# Changes to a minibinder against glycine cleavage system protein GcvH

The target is glycine cleavage system protein GcvH from Lentisphaerota bacterium.

Target sequence: MKYYTEDHVWVEIRGDEATIGISQYAVDELGDIEYIELPLEDEDIIVGDDIGLLESNKDSISIYAPLSGTITAVNEELESEPTLISDAPEEKGWICKISNIDDSELDDMMNETSYKKFLRTLNKKAKR

Starting binder sequence: SELERLTAEAGYLLYRIDQVRIQAKETMKQIKAGLPGLAEREIRYGELRAEYKSLRKQLTIVFKERVKVKKRIAEEAQQ

Here is the predicted structure of the unmutated complex.
Amino acid sequence: MKYYTEDHVWVEIRGDEATIGISQYAVDELGDIEYIELPLEDEDIIVGDDIGLLESNKDSISIYAPLSGTITAVNEELESEPTLISDAPEEKGWICKISNIDDSELDDMMNETSYKKFLRTLNKKAKR
Amino acid sequence: SELERLTAEAGYLLYRIDQVRIQAKETMKQIKAGLPGLAEREIRYGELRAEYKSLRKQLTIVFKERVKVKKRIAEEAQQ
């Protein structure tokens, strides 16, 4: 089950573990990713924390924690090959995994249907 | 140039961040291994985490400024 934030961060829950990355929409807006700064493994984080940074030729965005928890893994391949995010942001381009999550925080996120609706509102504003 | 200065500053911050990340990984590995001096290692890890967050904030500012400079240059080239 995938959840999304207004900051274009996705979360996929499998048991007690959440995998975190950025959405295809965010990649489409950023263009080619030139650099990523990953979070610290074993760090405790709180929802809304700045846990990473993406730099492209067109823009720089922060990655905000969608959930509180403990970072148990980071995708170290992204340090040498950040284009994995550009190529497959919701699969091989995952950024980190967290554990000890609080399921109640999922109530503040969008499912895929709601996220697609949210994206349509952004496209209407951009055209204006 | 302003772009050159910001790029150099980003490079410096990236270097510092990498060093802090390495030390934080090493400190956490020692904590998990149960080595003596746990309280001191936990304090050290907290200091490294705080430094990492501070450097990340500085890097974010530099990158956002660099994006603004790149946009300004692109706009002037189109005039």

All structures and binding outcomes described here are computational predictions, and none comes from an experiment.

## Y45W/R66M

In the starting design, which is the initial baseline, binder Tyr45 grazes target residues Leu40 to Glu43, and binder Arg66 forms a salt bridge with target Glu55. With Y45W/R66M introduced, predicted affinity falls.

The mutant has no reliable modelled pose. Methionine cannot keep the salt bridge, which may explain the decline, although the larger ring at position 45 could also contribute.

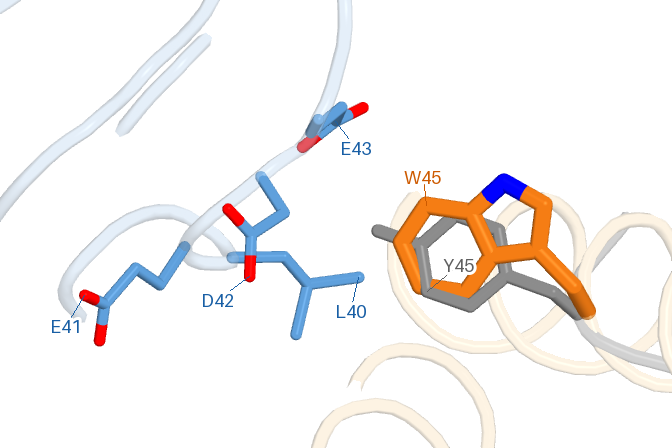
Y45W is overlaid on the baseline pose near target Leu40 to Glu43, with the old side chain gray, the new one orange and target residues blue. Only one of the repeated predictions is pictured each time, with dashes for its possible hydrogen bonds; a bond that most other predictions lack is treated as absent in the text.

## K32V/R49Y

Binder Lys32 pairs with target Asp42, while binder Arg49 bridges to target Glu43 and hydrogen-bonds to the backbone of Asp44. Compared with the baseline, the K32V/R49Y mutant is predicted to bind worse.

Its placement on the target is uncertain. Removing two positive charges opposite an acidic stretch is a plausible cause, but the two effects cannot be separated.

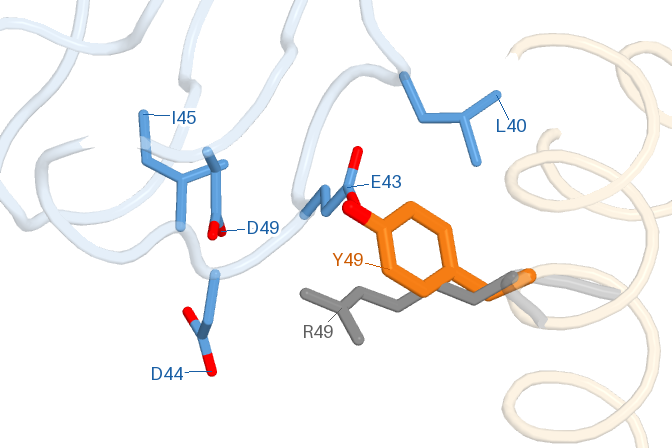
R49Y is overlaid on the baseline pose near target Glu43, Asp44 and Asp49.

## Y52L/R56Q

Binder Tyr52 rests on target Leu40 and hydrogen-bonds to Glu37 and the Leu38 backbone. Binder Arg56 lies against target Glu37, Gly52 and Leu53, bonding to the Gly52 backbone and pairing with Asp50. For predicted binding, Y52L/R56Q is likely a wash, and it is not retained.

Leu52 still touches target Leu40, and Gln56 touches target Glu37. The polar bonds of both positions disappear, as does the bridge from binder Lys53 to target Glu43. The contacts do not explain why these losses are tolerated.

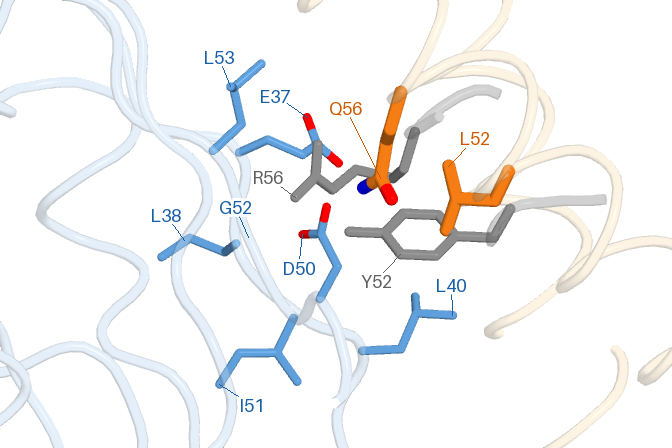
Y52L/R56Q is shown with target Glu37, Leu40, Asp50 and Leu53.

## R56Q/L59K

This mutant again replaces binder Arg56, the partner of target Asp50, and also puts a charge in place of binder Leu59, which sits against target Leu53. Computed binding deteriorates versus the baseline.

No dependable pose emerges. Because R56Q is tolerated alongside Y52L, suspicion falls on lysine at position 59, which may give up leucine's packing without securing an acidic partner.

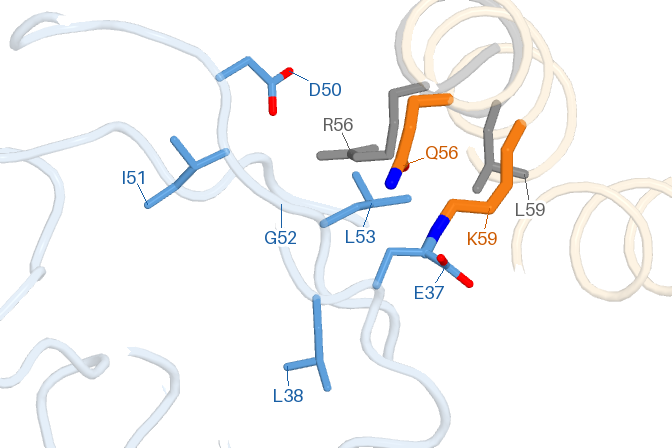
R56Q/L59K is shown with target Glu37, Asp50 and Leu53.

## M28A/R66T

Binder Met28 leans on target Asp42, and binder Arg66 pairs with target Glu55. With both shortened by M28A/R66T, predicted affinity drops.

The new contacts cannot be assigned. This mutant shares the loss of Arg66 with Y45W/R66M, suggesting that the bridge matters, though alanine also offers less packing surface than methionine.

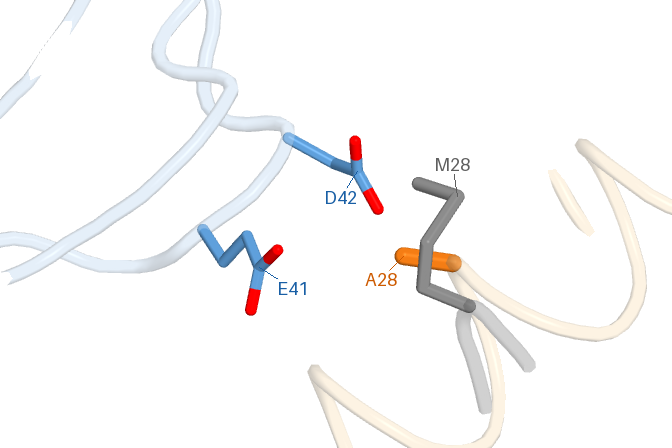
M28A is shown beside target Glu41 and Asp42.

## R56D/V67F

R56D reverses the binder charge facing target Asp50, and V67F enlarges a binder side chain that touches target Asp59. Set against the baseline, the mutant's modelled binding is judged worse.

The complex is not predicted with confidence. Aspartate would probably be repelled by target Glu37 and Asp50, and phenylalanine may fit poorly against the loop bearing Asp59.

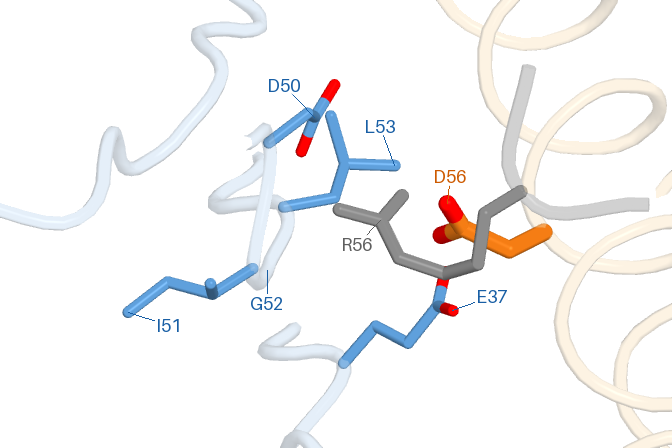
R56D is shown among target Glu37, Asp50 and Leu53.

## R21W/M28F

Binder Arg21 bridges to target Glu37 and hydrogen-bonds to the backbone of Leu38 and Pro39, while binder Met28 contacts target Asp42. Making both aromatic through R21W/M28F is likely a setback for predicted binding.

The mutant finds no well-defined position. Tryptophan lacks arginine's charge and most of its hydrogen-bond donors, so it probably cannot maintain this network. The contribution of M28F is unresolved.

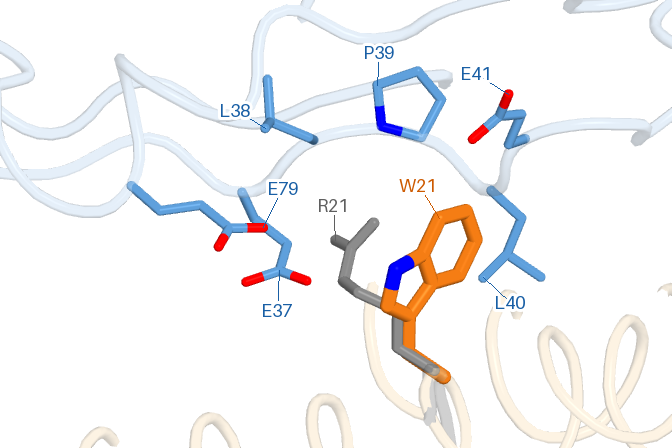
R21W is overlaid on the baseline pose near target Glu37, Leu38 and Pro39.

## R21W/K32R

Binder Arg21, the partner of target Glu37, again becomes tryptophan, now with a conservative change at binder Lys32 opposite target Asp42. Predicted binding weakens relative to the baseline.

The pose is again uncertain. Since K32R preserves the positive charge, R21W is the likelier cause, although it is not tested alone.

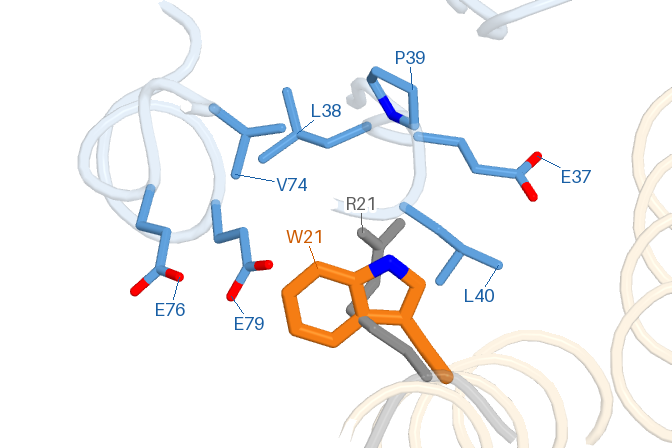
R21W is shown with target Glu37, Pro39, Glu76 and Glu79.

## S54A/V67I

Binder Ser54 makes no consistent contact with the target, and binder Val67 touches target Asp59. With S54A/V67I introduced, computed affinity holds steady, and the starting design remains the baseline.

Ile67 reaches target Lys58 as well as Asp59, and binder Tyr52 gains packing against target Glu37. A little extra nonpolar contact with this charged loop appears to bring no net benefit.

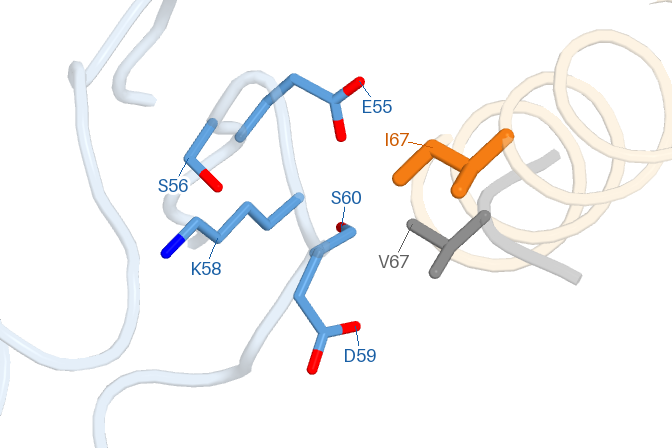
V67I is shown beside target Glu55, Lys58 and Asp59.

## K32G/R56K

K32G removes the binder side chain paired with target Asp42, and R56K swaps the positive group that faces target Asp50 and Gly52. In comparison with the baseline, this mutant is expected to bind less well.

No trustworthy contacts are available. Position 56 tolerates even a neutral residue in Y52L/R56Q, so glycine may be the greater liability: it removes a salt bridge and tends to destabilize helices.

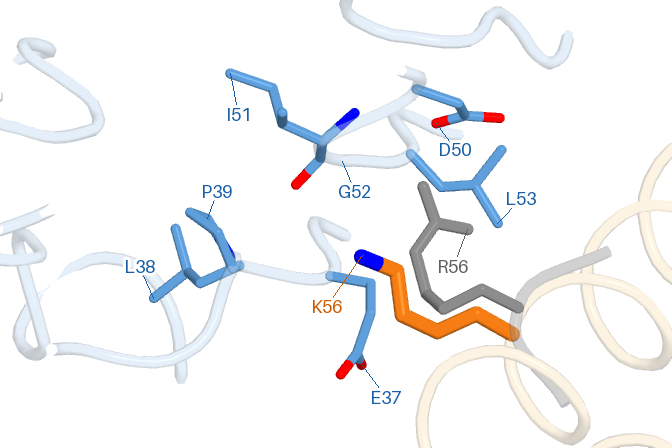
R56K is shown with target Glu37, Asp50 and Gly52.

## I17Y/M28D

On the binder's first helix, Ile17 lies against target Glu37 and Met28 against target Asp42. I17Y/M28D is likely a step backward in modelled binding.

The binder cannot be placed reliably. Aspartate would put like charges together near target Asp42, and tyrosine may crowd target Glu37. Either could account for the result.

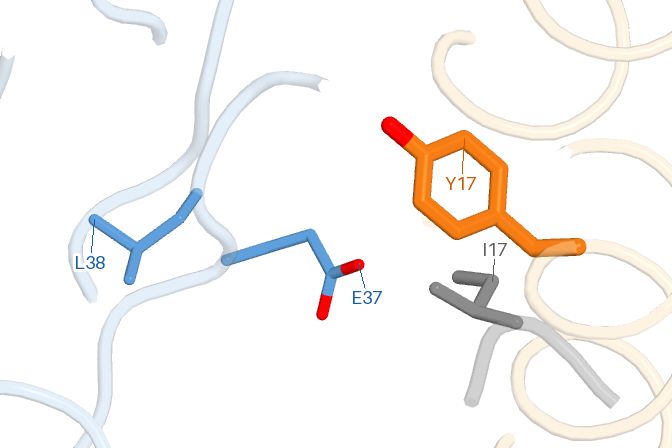
I17Y is shown next to target Glu37 and Leu38.

## Y52K/K64M

Binder Tyr52 hydrogen-bonds to target Glu37 and the Leu38 backbone while resting on Leu40. Binder Lys64 bonds to the backbone of target Ser60. With Y52K/K64M, predicted binding improves greatly, and this mutant becomes the baseline.

Lys52 keeps the contacts with target Leu38 and Leu40 and forms a salt bridge with Glu37, whereas Met64 only brushes target Ser60. Binder Arg56 also gains a bridge to target Glu37, and binder Arg21 switches from that residue to target Glu76. Binder Phe63 adds contact with target Leu54, while binder Lys53 loses its bridge to target Glu43.

Lysine plausibly suits position 52 because its aliphatic stem covers the leucine while its tip complements the acid. The separate effects of the two changes remain unknown.

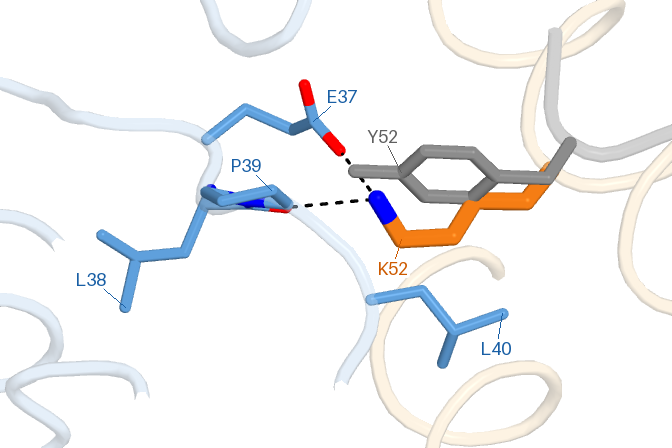
Y52K is shown with target Glu37, Leu38, Pro39 and Leu40.

## R56H/F63L

In the new baseline, binder Arg56 bridges to target Glu37 and Asp50, and binder Phe63 covers target Tyr35, Leu53, Leu54 and Glu55. With R56H/F63L introduced, predicted affinity stays about level, and neither change is kept.

His56 hydrogen-bonds to both target acids and touches target Leu53, the only contact that Leu63 retains. Among other rearrangements, binder Lys53 regains its bridge to target Glu43, and binder Arg49 loses its bond to the target Asp44 backbone. The gains may offset the losses.

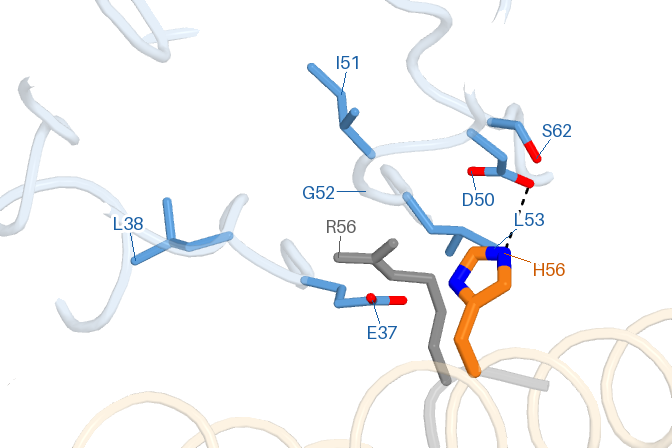
R56H is shown among target Glu37, Asp50 and Leu53.

## K25F/V67Q

Binder Lys25 pairs with target Glu76, and binder Val67 sits against target Glu55 and Asp59. Assessed against the baseline, K25F/V67Q is predicted to bind far worse.

No convincing pose is found. Phenylalanine cannot replace the salt bridge, and polar, flexible glutamine may fit position 67 less well than valine or isoleucine.

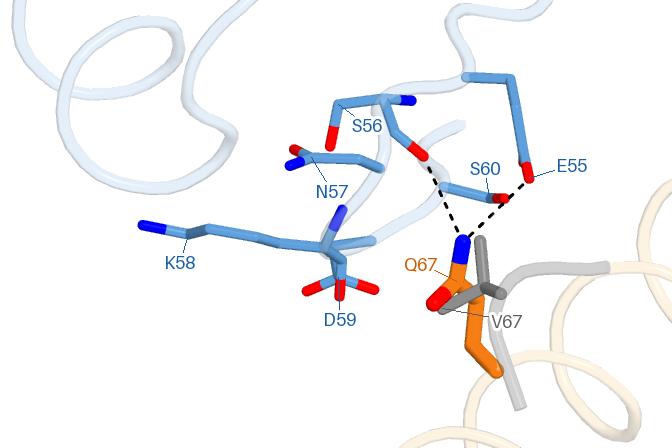
V67Q is shown beside target residues Glu55 to Ser60.

## K52Y/R66A

K52Y restores tyrosine where binder Lys52 pairs with target Glu37. R66A truncates binder Arg66, which now bridges to target Glu34 and Glu55. The combination is likely a major setback for predicted binding.

The bound arrangement is unclear, but lost charge pairing at both sites is a reasonable explanation. It agrees with the gain from Y52K/K64M and with the declines in both earlier mutants lacking Arg66.

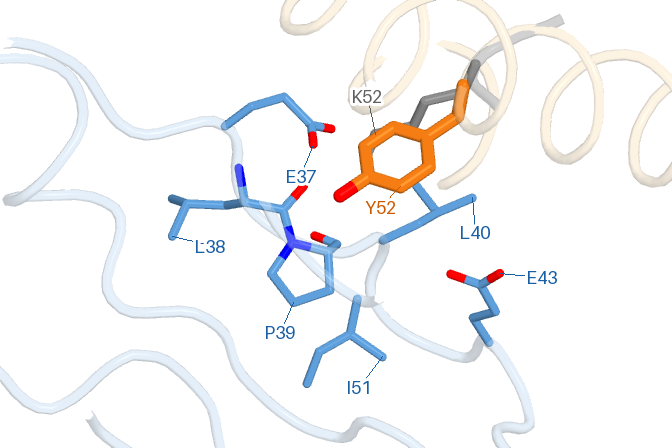
K52Y is overlaid on the baseline pose near target Glu37, Leu38 and Leu40.

## D18K/K52V

Binder Asp18 lies close to the like-charged target Glu79, and binder Lys52 engages target Glu37, Leu38 and Leu40. With D18K/K52V, computed binding deteriorates sharply, so Y52K/K64M remains the baseline.

The mutant's contacts are unresolved. D18K might be expected to relieve repulsion, but valine can form neither of lysine's side-chain bonds, and that loss may outweigh any relief.

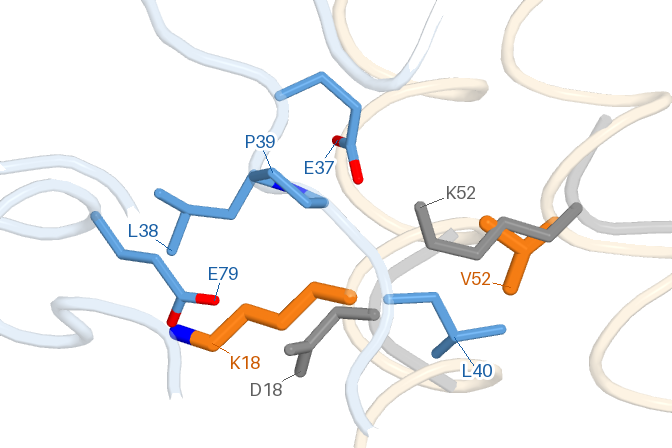
D18K/K52V is shown with target Glu37, Leu38, Leu40 and Glu79.

## L59R/M64K

Binder Leu59 lies against target Glu37 and Leu53, and binder Met64 makes only glancing contact with target Ser60. With L59R/M64K introduced, predicted affinity rises greatly, and the mutant becomes the baseline.

Arg59 retains leucine's packing partners and adds salt bridges to target Glu37 and Asp50. The restored Lys64 pairs with target Asp59 and bonds to the Ser60 backbone. The pose also shifts: binder Leu14 and Ile17 leave target Tyr35 and Glu37, respectively, binder Asp18 moves from target Glu79 to Leu40, and binder Arg21 pairs with target Asp42.

Arginine's long, forked side chain may span the two acids better than lysine does in R56Q/L59K, though the backgrounds differ. The gain cannot be assigned to either change alone.

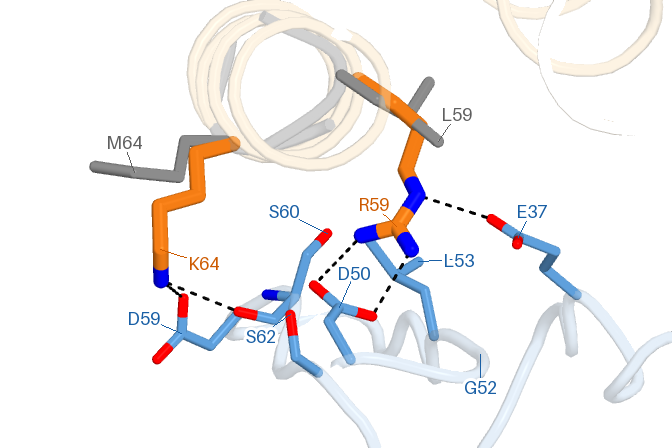
L59R/M64K is shown near target Glu37, Asp50, Leu53, Asp59 and Ser60, with the previous binder overlaid on the new pose.

## Net changes: Y52K/L59R

The best design overall differs from the start by Y52K/L59R, since position 64 returns to lysine. It is predicted to bind far better than the starting design, with a confidently modelled interface.

Final binder sequence: SELERLTAEAGYLLYRIDQVRIQAKETMKQIKAGLPGLAEREIRYGELRAEKKSLRKQRTIVFKERVKVKKRIAEEAQQ

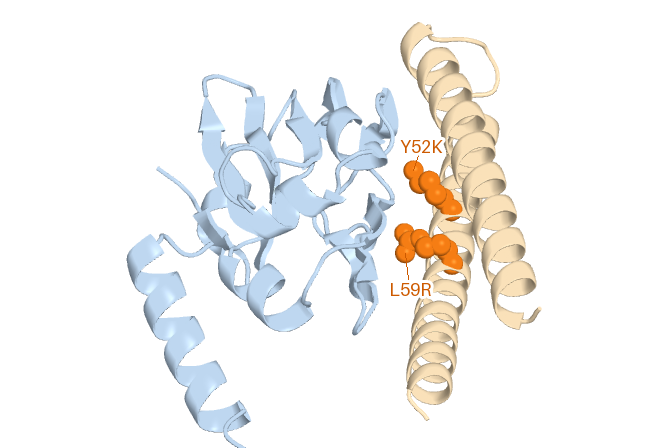
The final complex shows the target in pale blue and the binder in pale orange, with the Y52K/L59R side chains as orange spheres.

## What the predictions favor

The predictions favor long, positively charged side chains that lie across this acidic surface and pair with its carboxylates. On the binder's second helix, Arg59 engages target Glu37 and Asp50, while Lys52 and Arg56 pair with target Glu43 in the shifted pose and Arg49 with target Asp49. Farther along, binder Lys64 meets target Asp59, binder Arg66 and Lys70 share target Glu55, and binder Lys71 bonds to the target Lys58 backbone. From the first helix, Arg21 and Lys25 converge on target Asp42.

Nonpolar contact comes from binder Phe63 over target Tyr35 and Leu53, and from binder Val67 against target Glu55 and Asp59. Leucine at 63, isoleucine at 67, and glutamine or histidine at 56 are each tolerated in one pairing, without predicted gain.

The predictions disfavor removing positive charge at binder positions 21, 52 and 66, placing acids opposite target acids, and introducing aromatic bulk at the sites tested. Because every mutant carries two changes, these preferences for individual positions remain inferences.